# A nanobody against an anticodon-binding domain

A phenylalanine ended the target's chain, placing an aromatic ring at a site built from helices, strands and loops. The target was an anticodon-binding domain-containing protein from the Parcubacteria group, and the binder was a nanobody.

Target: MGSYGIGIGRLMGTIVELFADDKGLIWPESVAPFKLHIIELPSNKIEVKKMAEKIYKKVGEANVLYDDRDLRAGEKFADADLLGVPIQIIVSEKNIDSGKLELKNRKTGETKMISESEIDNLF

Starting nanobody: QVQLVESGGGLVQAGGSLRLSCTASGYLDSDAPRAWYRQAPGKERELVAAIARVGRLKYADSVKGRFTISRDNTKNTVSLQMDSLKPEDTAVYYCNAQELRLEPLEEVEFWGQGTQVTVSS

Folding the sequences together gives this model.
Amino acid sequence: MGSYGIGIGRLMGTIVELFADDKGLIWPESVAPFKLHIIELPSNKIEVKKMAEKIYKKVGEANVLYDDRDLRAGEKFADADLLGVPIQIIVSEKNIDSGKLELKNRKTGETKMISESEIDNLF
Amino acid sequence: QVQLVESGGGLVQAGGSLRLSCTASGYLDSDAPRAWYRQAPGKERELVAAIARVGRLKYADSVKGRFTISRDNTKNTVSLQMDSLKPEDTAVYYCNAQELRLEPLEEVEFWGQGTQVTVSS
């Protein structure tokens, strides 16, 4: 787990308002260690990494957990659900040519497609 | 329900200045992204200036160097200082804020009623 041990361990050392399900943690937005989890899916297209890095810089490194590891998509999804950041953005080869990203609510699993410009207006 | 209230519009001669203010009432994150748009008669509404959650600024090319957006998070107020005004700046100016709601997952946009800025030559 990337930054799981240090950030999560410190929060668990206090009175904790954590929620969880069978996949992992579900942080309330108000106390989450990050506002956004960027999940860069594996791809040979450099545009996927460039988009993920662009969003990371625009939203601000202090607000974002960025998963750029060389792992399979399923492994990254499992880790994201375990860590429980409330908002996930998935950057994928499937959607990169249309300029779209997948936005997901960790708690409910609801997803929607958004554009980079929508991210600029929300974060 | 969030309400955005603009003030500071009016009539000014070319080369003059105005300061627009927009205060949010109701619940809105104090660091929510905020923006100013404008719409001249017969034209599409256009972005003038924006300030992101982390403070990143964006300006339309036509106003760079003349307009300055700023935010006071303690009063939930965003301002637009408009200097060196030109007749082509004449428009209704609108304050904008956006939130991402999670249940349901949706983007929510808030607009003020607008304030008229008229720049005479």
């Amino acid at each position: 787990m990337g930054s799981y041990g240090i950030g999560i361990g410190r929060l668990m050392g206090t009175i904790v308002e954590l929620f969880a399900d069978d996949k992992g943690l579900i942080w309330p937005e108000s106390v989450a260690p990050f506002k956004l989890h960027i999940i860069e899916l594996p791809s040979n297209k450099i545009e996927v990494k460039k988009m993920a890095e662009k969003i990371y810089k625009k939203v601000g490194e202090a607000n974002v957990l960025y998963d750029d590891r060389d792992l399979r998509a399923g492994e990254k999804f499992a880790d994201a659900d375990l860590l429980g950041v409330p908002i996930q953005i998935i950057v994928s080869e499937k959607n990169i040519d249309s300029g779209k990203l997948e936005l997901k609510n960790r708690k409910t699993g609801e997803t929607k497609m958004i554009s980079e410009s929508e991210i600029d207006n929300l974060f | 329900q969030v309400q955005l209230v603009e003030s500071g519009g009016g009539l000014v001669q070319a080369g003059g200045s105005l300061r627009l203010s927009c205060t949010a009432s109701g619940y809105l994150d104090s660091d929510a992204p905020r923006a100013w748009y404008r719409q001249a008669p017969g034209k599409e509404r256009e972005l003038v200036a924006a300030i992101a959650r982390v403070g990143r600024l964006k300006y339309a090319d036509s106003v760079k160097g003349r307009f300055t957006i700023s935010r006071d998070n303690t009063k939930n107020t965003v301002s637009l200082q408009m200097d060196s005004l030109k007749p082509e700046d004449t428009a209704v100016y609108y304050c904008n804020a956006q939130e991402l709601r999670l249940e349901p997952l949706e983007e929510v946009e808030f607009w003020g009623q607008g304030t008229q800025v008229t720049v005479s030559s």

All structures and outcomes here were computed, with each design judged at its predicted interface, and none was measured. Numbering runs sequentially along each chain, without an antibody numbering scheme. Each candidate was made from and compared with the template, the best design up to that point.

## The binding loops along the strands and chain end

The first candidate changed binder Leu100 to Tyr and Glu107 to Tyr. The leucine had rested against target Ile87, Leu103 and Leu122, and the glutamate against target Leu122 and the like-charged Glu118. Here the mutations sharply lowered predicted binding. No reliable binding arrangement emerged, perhaps because the rings needed more room than this patch offered.

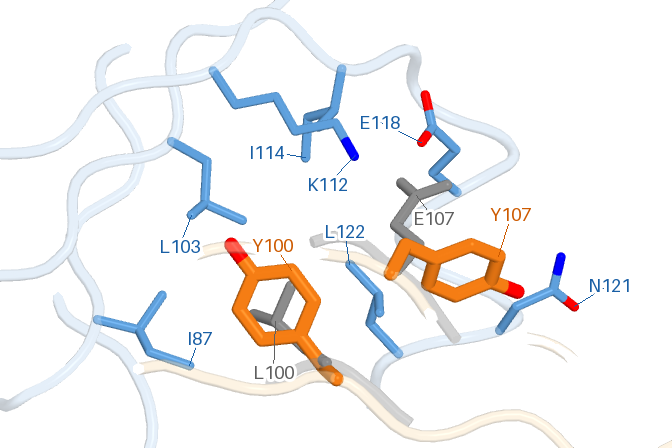
Leu100 to Tyr and Glu107 to Tyr near target Ile87, Leu103, Glu118 and Leu122, with old side chains gray, new ones orange and target residues blue. These views use one predicted model apiece and draw its polar contacts as dashes; the text counts only contacts that most of the models share.

Next, binder Pro33 went to Arg and Leu102 to Trp. The proline had lain on target Asn121, Leu122 and Phe123. The leucine had touched target Glu29 and Ile87, with a backbone hydrogen bond to Asn105. The pair greatly weakened modelled binding, and the nanobody could not be placed with confidence. Both replacements were larger, so crowding at either position was plausible.

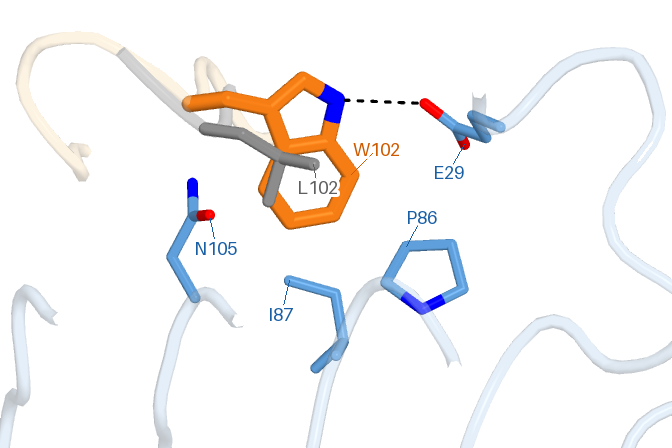
Leu102 to Trp beside target Glu29, Ile87 and Asn105.

Binder Val54 to Asp was paired with Leu105 to His. The valine had contacted target Val59, while the leucine had spanned target Leu103, Lys104, Glu110, Thr111 and Lys112, its backbone hydrogen-bonded to Glu110. This variant was predicted to be far less able to bind. Its position was uncertain, and either polar replacement could have spoiled a nonpolar contact.

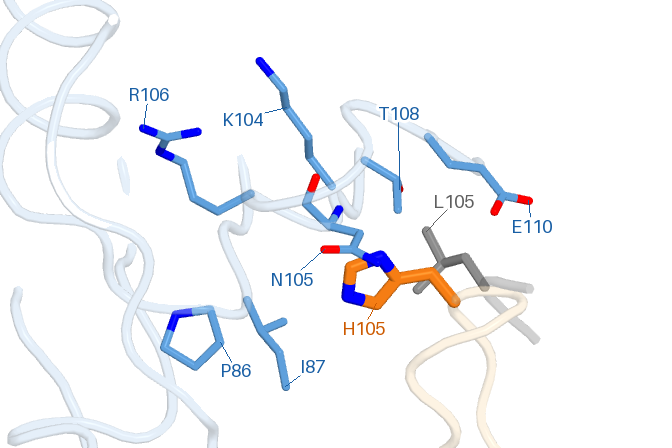
Leu105 to His, overlaid on the template's pose, near target Lys104, Asn105 and Glu110.

Binder Leu105 to Tyr was then tested alone, on the same strand surface around target Leu103 and Lys112. Expected binding, given this mutation, dropped steeply, with no dependable model of the complex. The surface seemed to suit an aliphatic chain better than a broad, rigid ring.

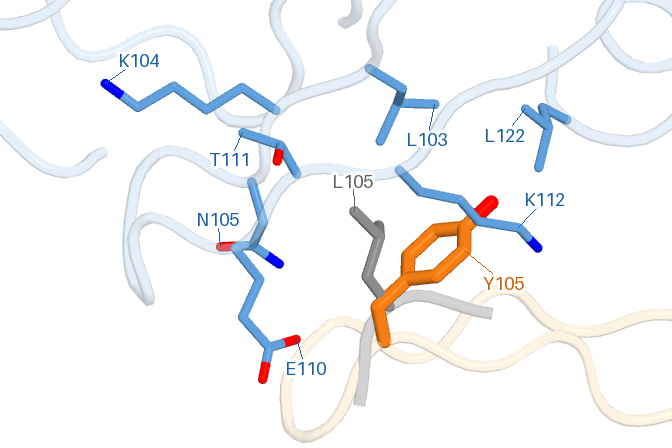
Leu105 to Tyr among target Leu103, Lys104, Glu110 and Lys112.

Another candidate combined binder Pro33 to Ile, Gln98 to Val and Glu107 to Val. These residues had surrounded the target's chain end: the proline on Asn121 through Phe123, the glutamine on Asn121, and the glutamate on Glu118 and Leu122. By prediction, the mutations left the binder holding on much less tightly. No convincing pose remained. Added hydrophobicity was apparently not enough, though no single mutation could be blamed.

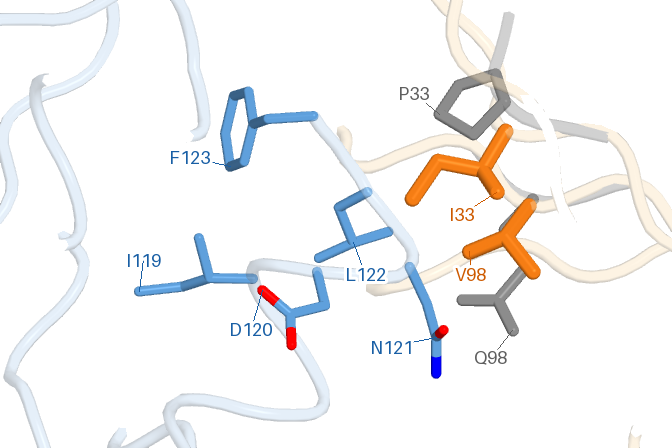
Pro33 to Ile and Gln98 to Val, overlaid on the template's pose, near target Asn121, Leu122 and Phe123.

Binder Asp31 to Gly came with Glu103 to Gly. The aspartate had only grazed target Lys35, whereas the glutamate had formed a salt bridge with target Lys107 and leaned on Thr108. The prediction classed the pair as strongly affinity-reducing, and gave no trustworthy placement. Losing the salt bridge may have mattered, as may the flexibility that glycine adds to loops.

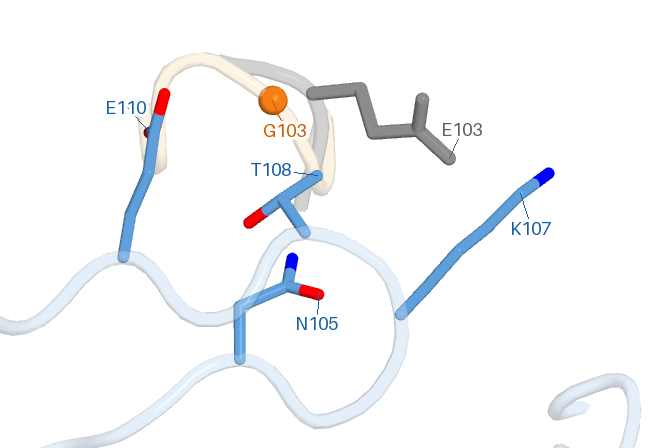
Glu103 to Gly near target Lys107 and Thr108.

Binder Leu102 to Ile altered only the branching of the side chain that met target Glu29 and Ile87. Here the mutation lowered computed binding drastically, leaving the complex poorly defined. Isoleucine branches next to the backbone, which might have disturbed the packing or the backbone hydrogen bond to target Asn105.

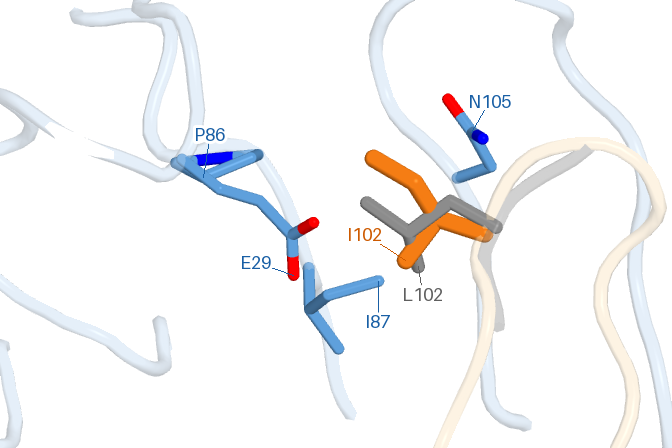
Leu102 to Ile beside target Glu29, Ile87 and Asn105.

## Around CDR2 and the target's helices

Binder Ala52 to Gly was combined with Arg56 to His. The alanine had brushed target Phe123, and the arginine had lain against target Lys58. The mutations improved predicted binding, and this candidate became the template. Gly52 kept no lasting contact, and His56 only skimmed target Lys57 and Lys58. Elsewhere, binder Asp29 gained a salt bridge to target Lys35, and binder Arg53 a hydrogen bond to the Phe123 backbone. The benefit may therefore have come from the loops resettling.

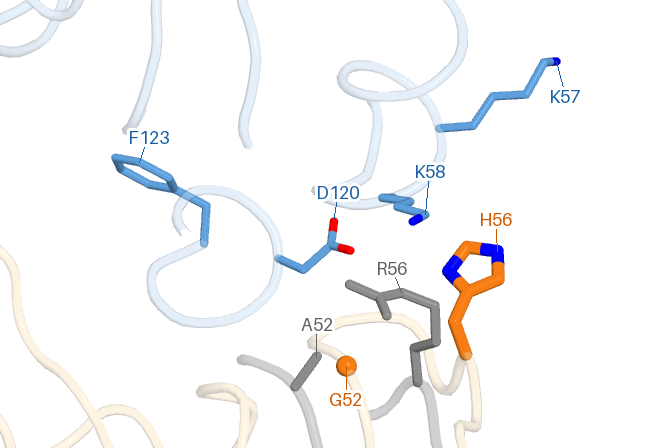
Arg56 to His and Ala52 to Gly near target Lys57, Lys58 and Phe123.

In this template, binder Val54 lightly touched target Lys57 through Gly60, and the next mutation was Val54 to His. The variant was expected to be much less able to bind, and had no well-supported pose. Such light contacts did not explain the loss, although a small nonpolar residue may have fitted best beside this helix.

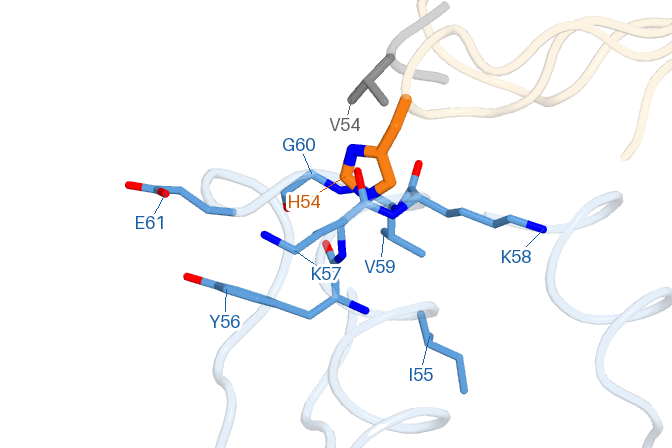
Val54 to His, overlaid on the template's pose, beside target Lys57, Lys58, Val59 and Gly60.

Binder Lys58 to Asn and Pro104 to Leu replaced residues that had made only glancing contact with target Asp120 and Glu110, respectively. Modelled binding, given the pair, fell a long way, with no secure placement. Losing a positive charge near Asp120 or the proline's restraint on CDR3 could have been responsible.

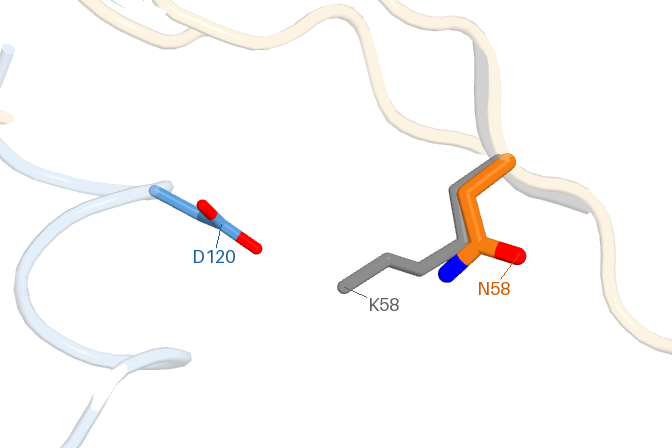
Lys58 to Asn, overlaid on the template's pose, near target Asp120.

Binder Arg53 to Ala accompanied Glu99 to Gly. The arginine had packed against target Phe123 and the like-charged Lys35, and hydrogen-bonded to the Phe123 backbone. The glutamate had scarcely reached target Leu122. The mutations probably left the binder far more loosely attached, according to a prediction with no firm pose. Any relief of repulsion was seemingly outweighed by lost contacts or a floppier CDR3.

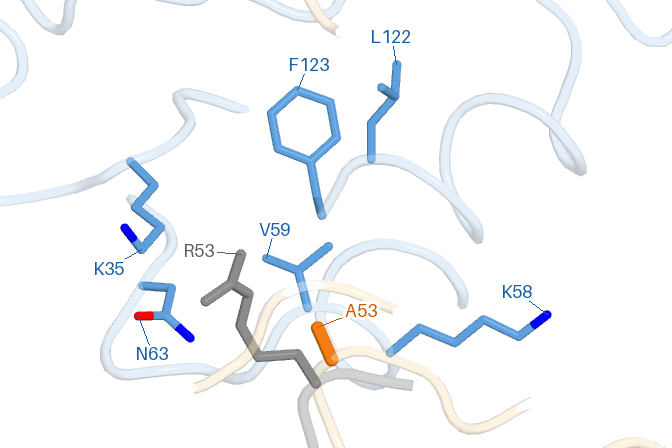
Arg53 to Ala, overlaid on the template's pose, near target Lys35, Leu122 and Phe123.

## The strand surface and terminal helix

Binder Leu105 to Met changed the residue lying across target Leu103, Lys104 and Glu110 through Lys112. It was classed as affinity-enhancing in the prediction and was carried forward. The methionine kept the backbone hydrogen bond to Glu110, and exchanged contact with target Thr111 for Asn105. Its flexible, nonpolar chain presumably followed the strands in a way that a ring could not.

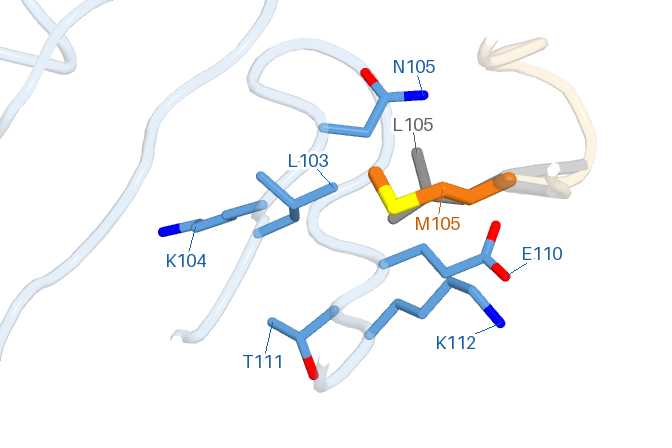
Leu105 to Met among target Leu103, Lys104, Asn105, Glu110 and Lys112.

The next candidate carried binder Pro33 to Lys, His56 back to Arg, and Glu107 to Ile. The proline had covered target Asn121 through Phe123, and the histidine had hardly met target Lys58. The glutamate had touched target Lys112, Leu122 and the like-charged Glu118. Here the mutations raised predicted binding, giving a new template.

Lys33 stayed on Asn121 and Leu122, while Ile107 packed against Leu122 without the repulsion. Arg56 formed a salt bridge with target Asp120, hydrogen-bonded to its backbone and that of target Lys58, and touched Phe123. Binder Arg53 left target Lys35 for a salt bridge with target Glu29, although binder Asp29 lost its own bridge and binder Asp31 neared Glu29. Better charge matching overall was a likely reason, but the credit could not be divided.

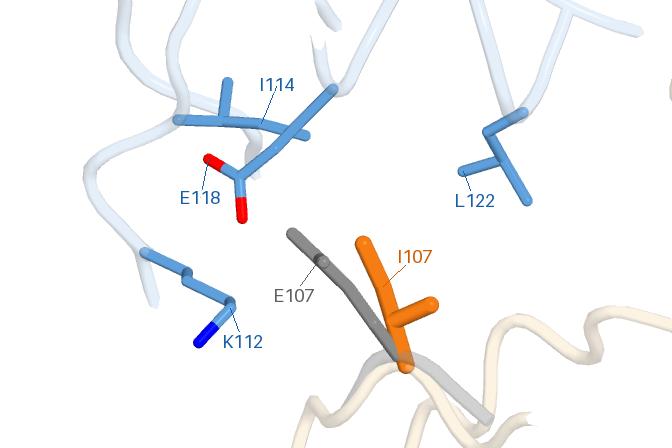
Glu107 to Ile near target Lys112, Ile114, Glu118 and Leu122.

Binder Gln98 to Arg, Leu102 to Met and Glu103 to Asp followed. The glutamine had been at the fringe of target Asn121 and Leu122, the leucine on target Glu29 and Ile87, and the glutamate on target Lys107 and Thr108. Together they weakened computed binding. Arg98 packed more closely, and Met102 retained Ile87 and the backbone bond to target Asn105. Asp103, however, lost the Lys107 salt bridge, suggesting that the shorter acid could not reach.

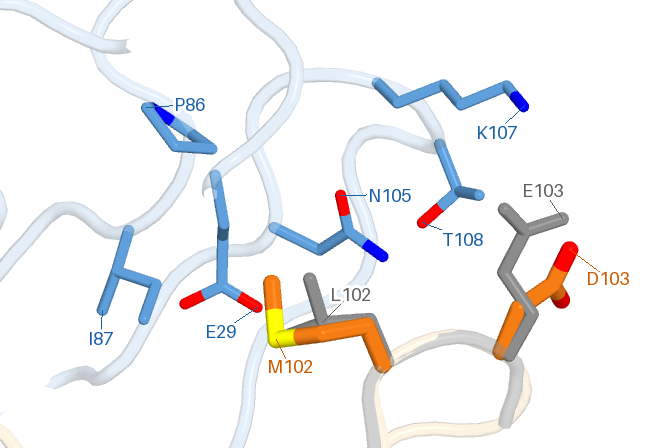
Leu102 to Met and Glu103 to Asp near target Ile87, Asn105, Lys107 and Thr108.

Binder Asp31 to Leu was joined by Met105 back to Leu. The aspartate had bridged to target Lys35 while sitting near the acidic target Glu29, and the methionine had lain across the strands. This variant was predicted to be better able to bind, and it replaced the template. Leu31 packed against Glu29, and Leu105 resumed its original contacts. Binder Arg56 added a hydrogen bond to the target Phe123 backbone, while binder Leu100 slipped off target Leu103. Since methionine had earlier been preferred at 105, removing the repulsion at 31 was the likelier benefit, though it was not tested alone.

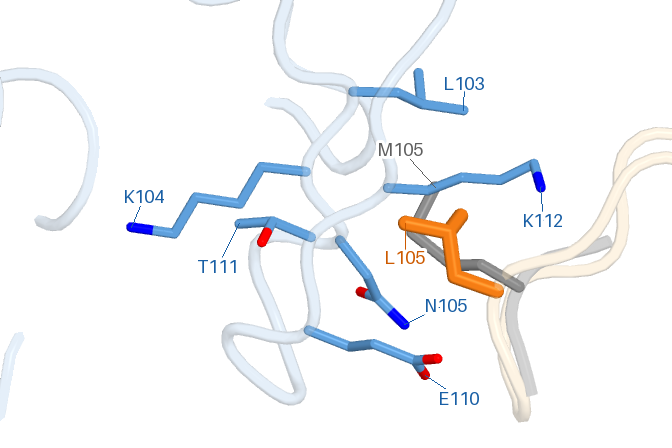
Met105 to Leu among target Leu103, Lys104, Glu110, Thr111 and Lys112.

## CDR3 and the edges of the site

Binder Leu100 to Arg and Leu102 to Phe replaced leucines that both rested on target Ile87, the latter also bonding through its backbone to target Asn105. Predicted binding, given these mutations, dropped heavily, and no credible pose was found. Neither a charge nor a bulky ring seemed well matched to this compact nonpolar spot.

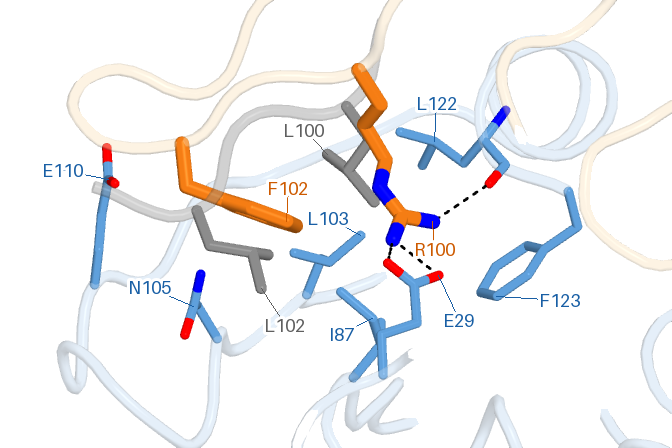
Leu100 to Arg and Leu102 to Phe near target Ile87, Leu103 and Asn105.

Binder Pro104 to Arg changed a residue in only faint contact with target Glu110. In the model, this left the nanobody binding less tightly. The arginine made no salt bridge with Glu110. Binder Leu100 and Leu105 gained some packing, but binder Glu103 lost target Lys107 and Thr108, and binder Arg53 lost its packing on target Leu122. The proline had probably held the loop in shape for its neighbor.

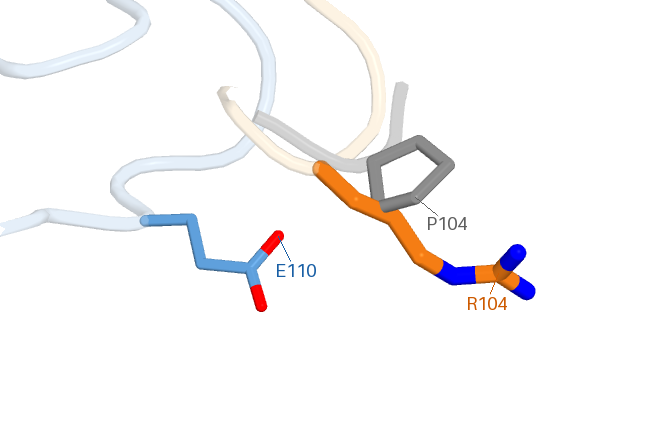
Pro104 to Arg beside target Glu110.

Binder Arg56 to Gly was tested with Ile107 to Leu. The arginine had tied together target Lys58, Asp120 and Phe123, and the isoleucine had sat on target Ile114 and Leu122. The pair was classed as affinity-reducing by prediction. Gly56 held no stable contact, Leu107 traded Ile114 for target Glu118, and binder Val54 left target Val59. Gains elsewhere, including a hydrogen bond from binder Tyr37 to target Asn121, apparently did not make up for these losses.

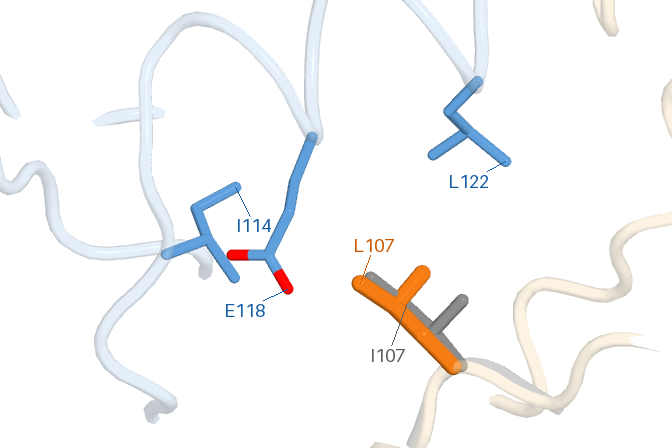
Ile107 to Leu near target Ile114, Glu118 and Leu122.

## What the predictions favored

The best design was the template produced by Asp31 to Leu and Met105 to Leu. Its predicted binding was far better than the starting nanobody's, and its interface was modelled with confidence. Overall it differed by Asp31 to Leu, Pro33 to Lys, Ala52 to Gly and Glu107 to Ile.

Final nanobody: QVQLVESGGGLVQAGGSLRLSCTASGYLDSLAKRAWYRQAPGKERELVAAIGRVGRLKYADSVKGRFTISRDNTKNTVSLQMDSLKPEDTAVYYCNAQELRLEPLEIVEFWGQGTQVTVSS

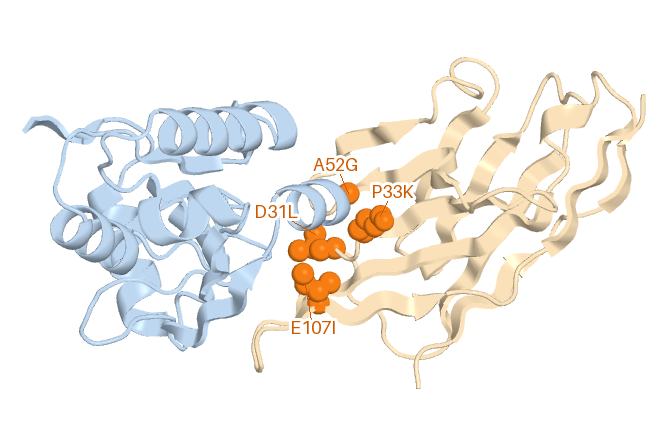
The final complex, with the target pale blue, the binder pale orange and side chains that differ from the start as orange spheres.

The predictions favored aliphatic side chains along CDR3: leucines at binder 100 and 102 on target Ile87, leucine or methionine at 105 across the strands, and isoleucine at 107 on target Ile114 and Leu122. They also favored retaining the backbone hydrogen bonds to target Asn105 and Glu110, with Pro104 apparently positioning binder Glu103 to reach target Lys107.

Around the target's chain end, they favored long basic residues. Binder Arg53 paired with target Glu29, binder Arg56 and Lys58 paired with target Asp120, and both arginines packed against Phe123. Binder Lys33 covered target Asn121 and Leu122, and a small valine suited binder 54 beside target Val59.

Since many mutations were tested only in combination, several of these preferences remained tentative. On balance, the predictions favored avoiding aromatic rings at binder 54, 100, 102 and 105, isoleucine at 102, shorter residues at 103, and acidic side chains at 31 and 107, where they faced the target's own acids.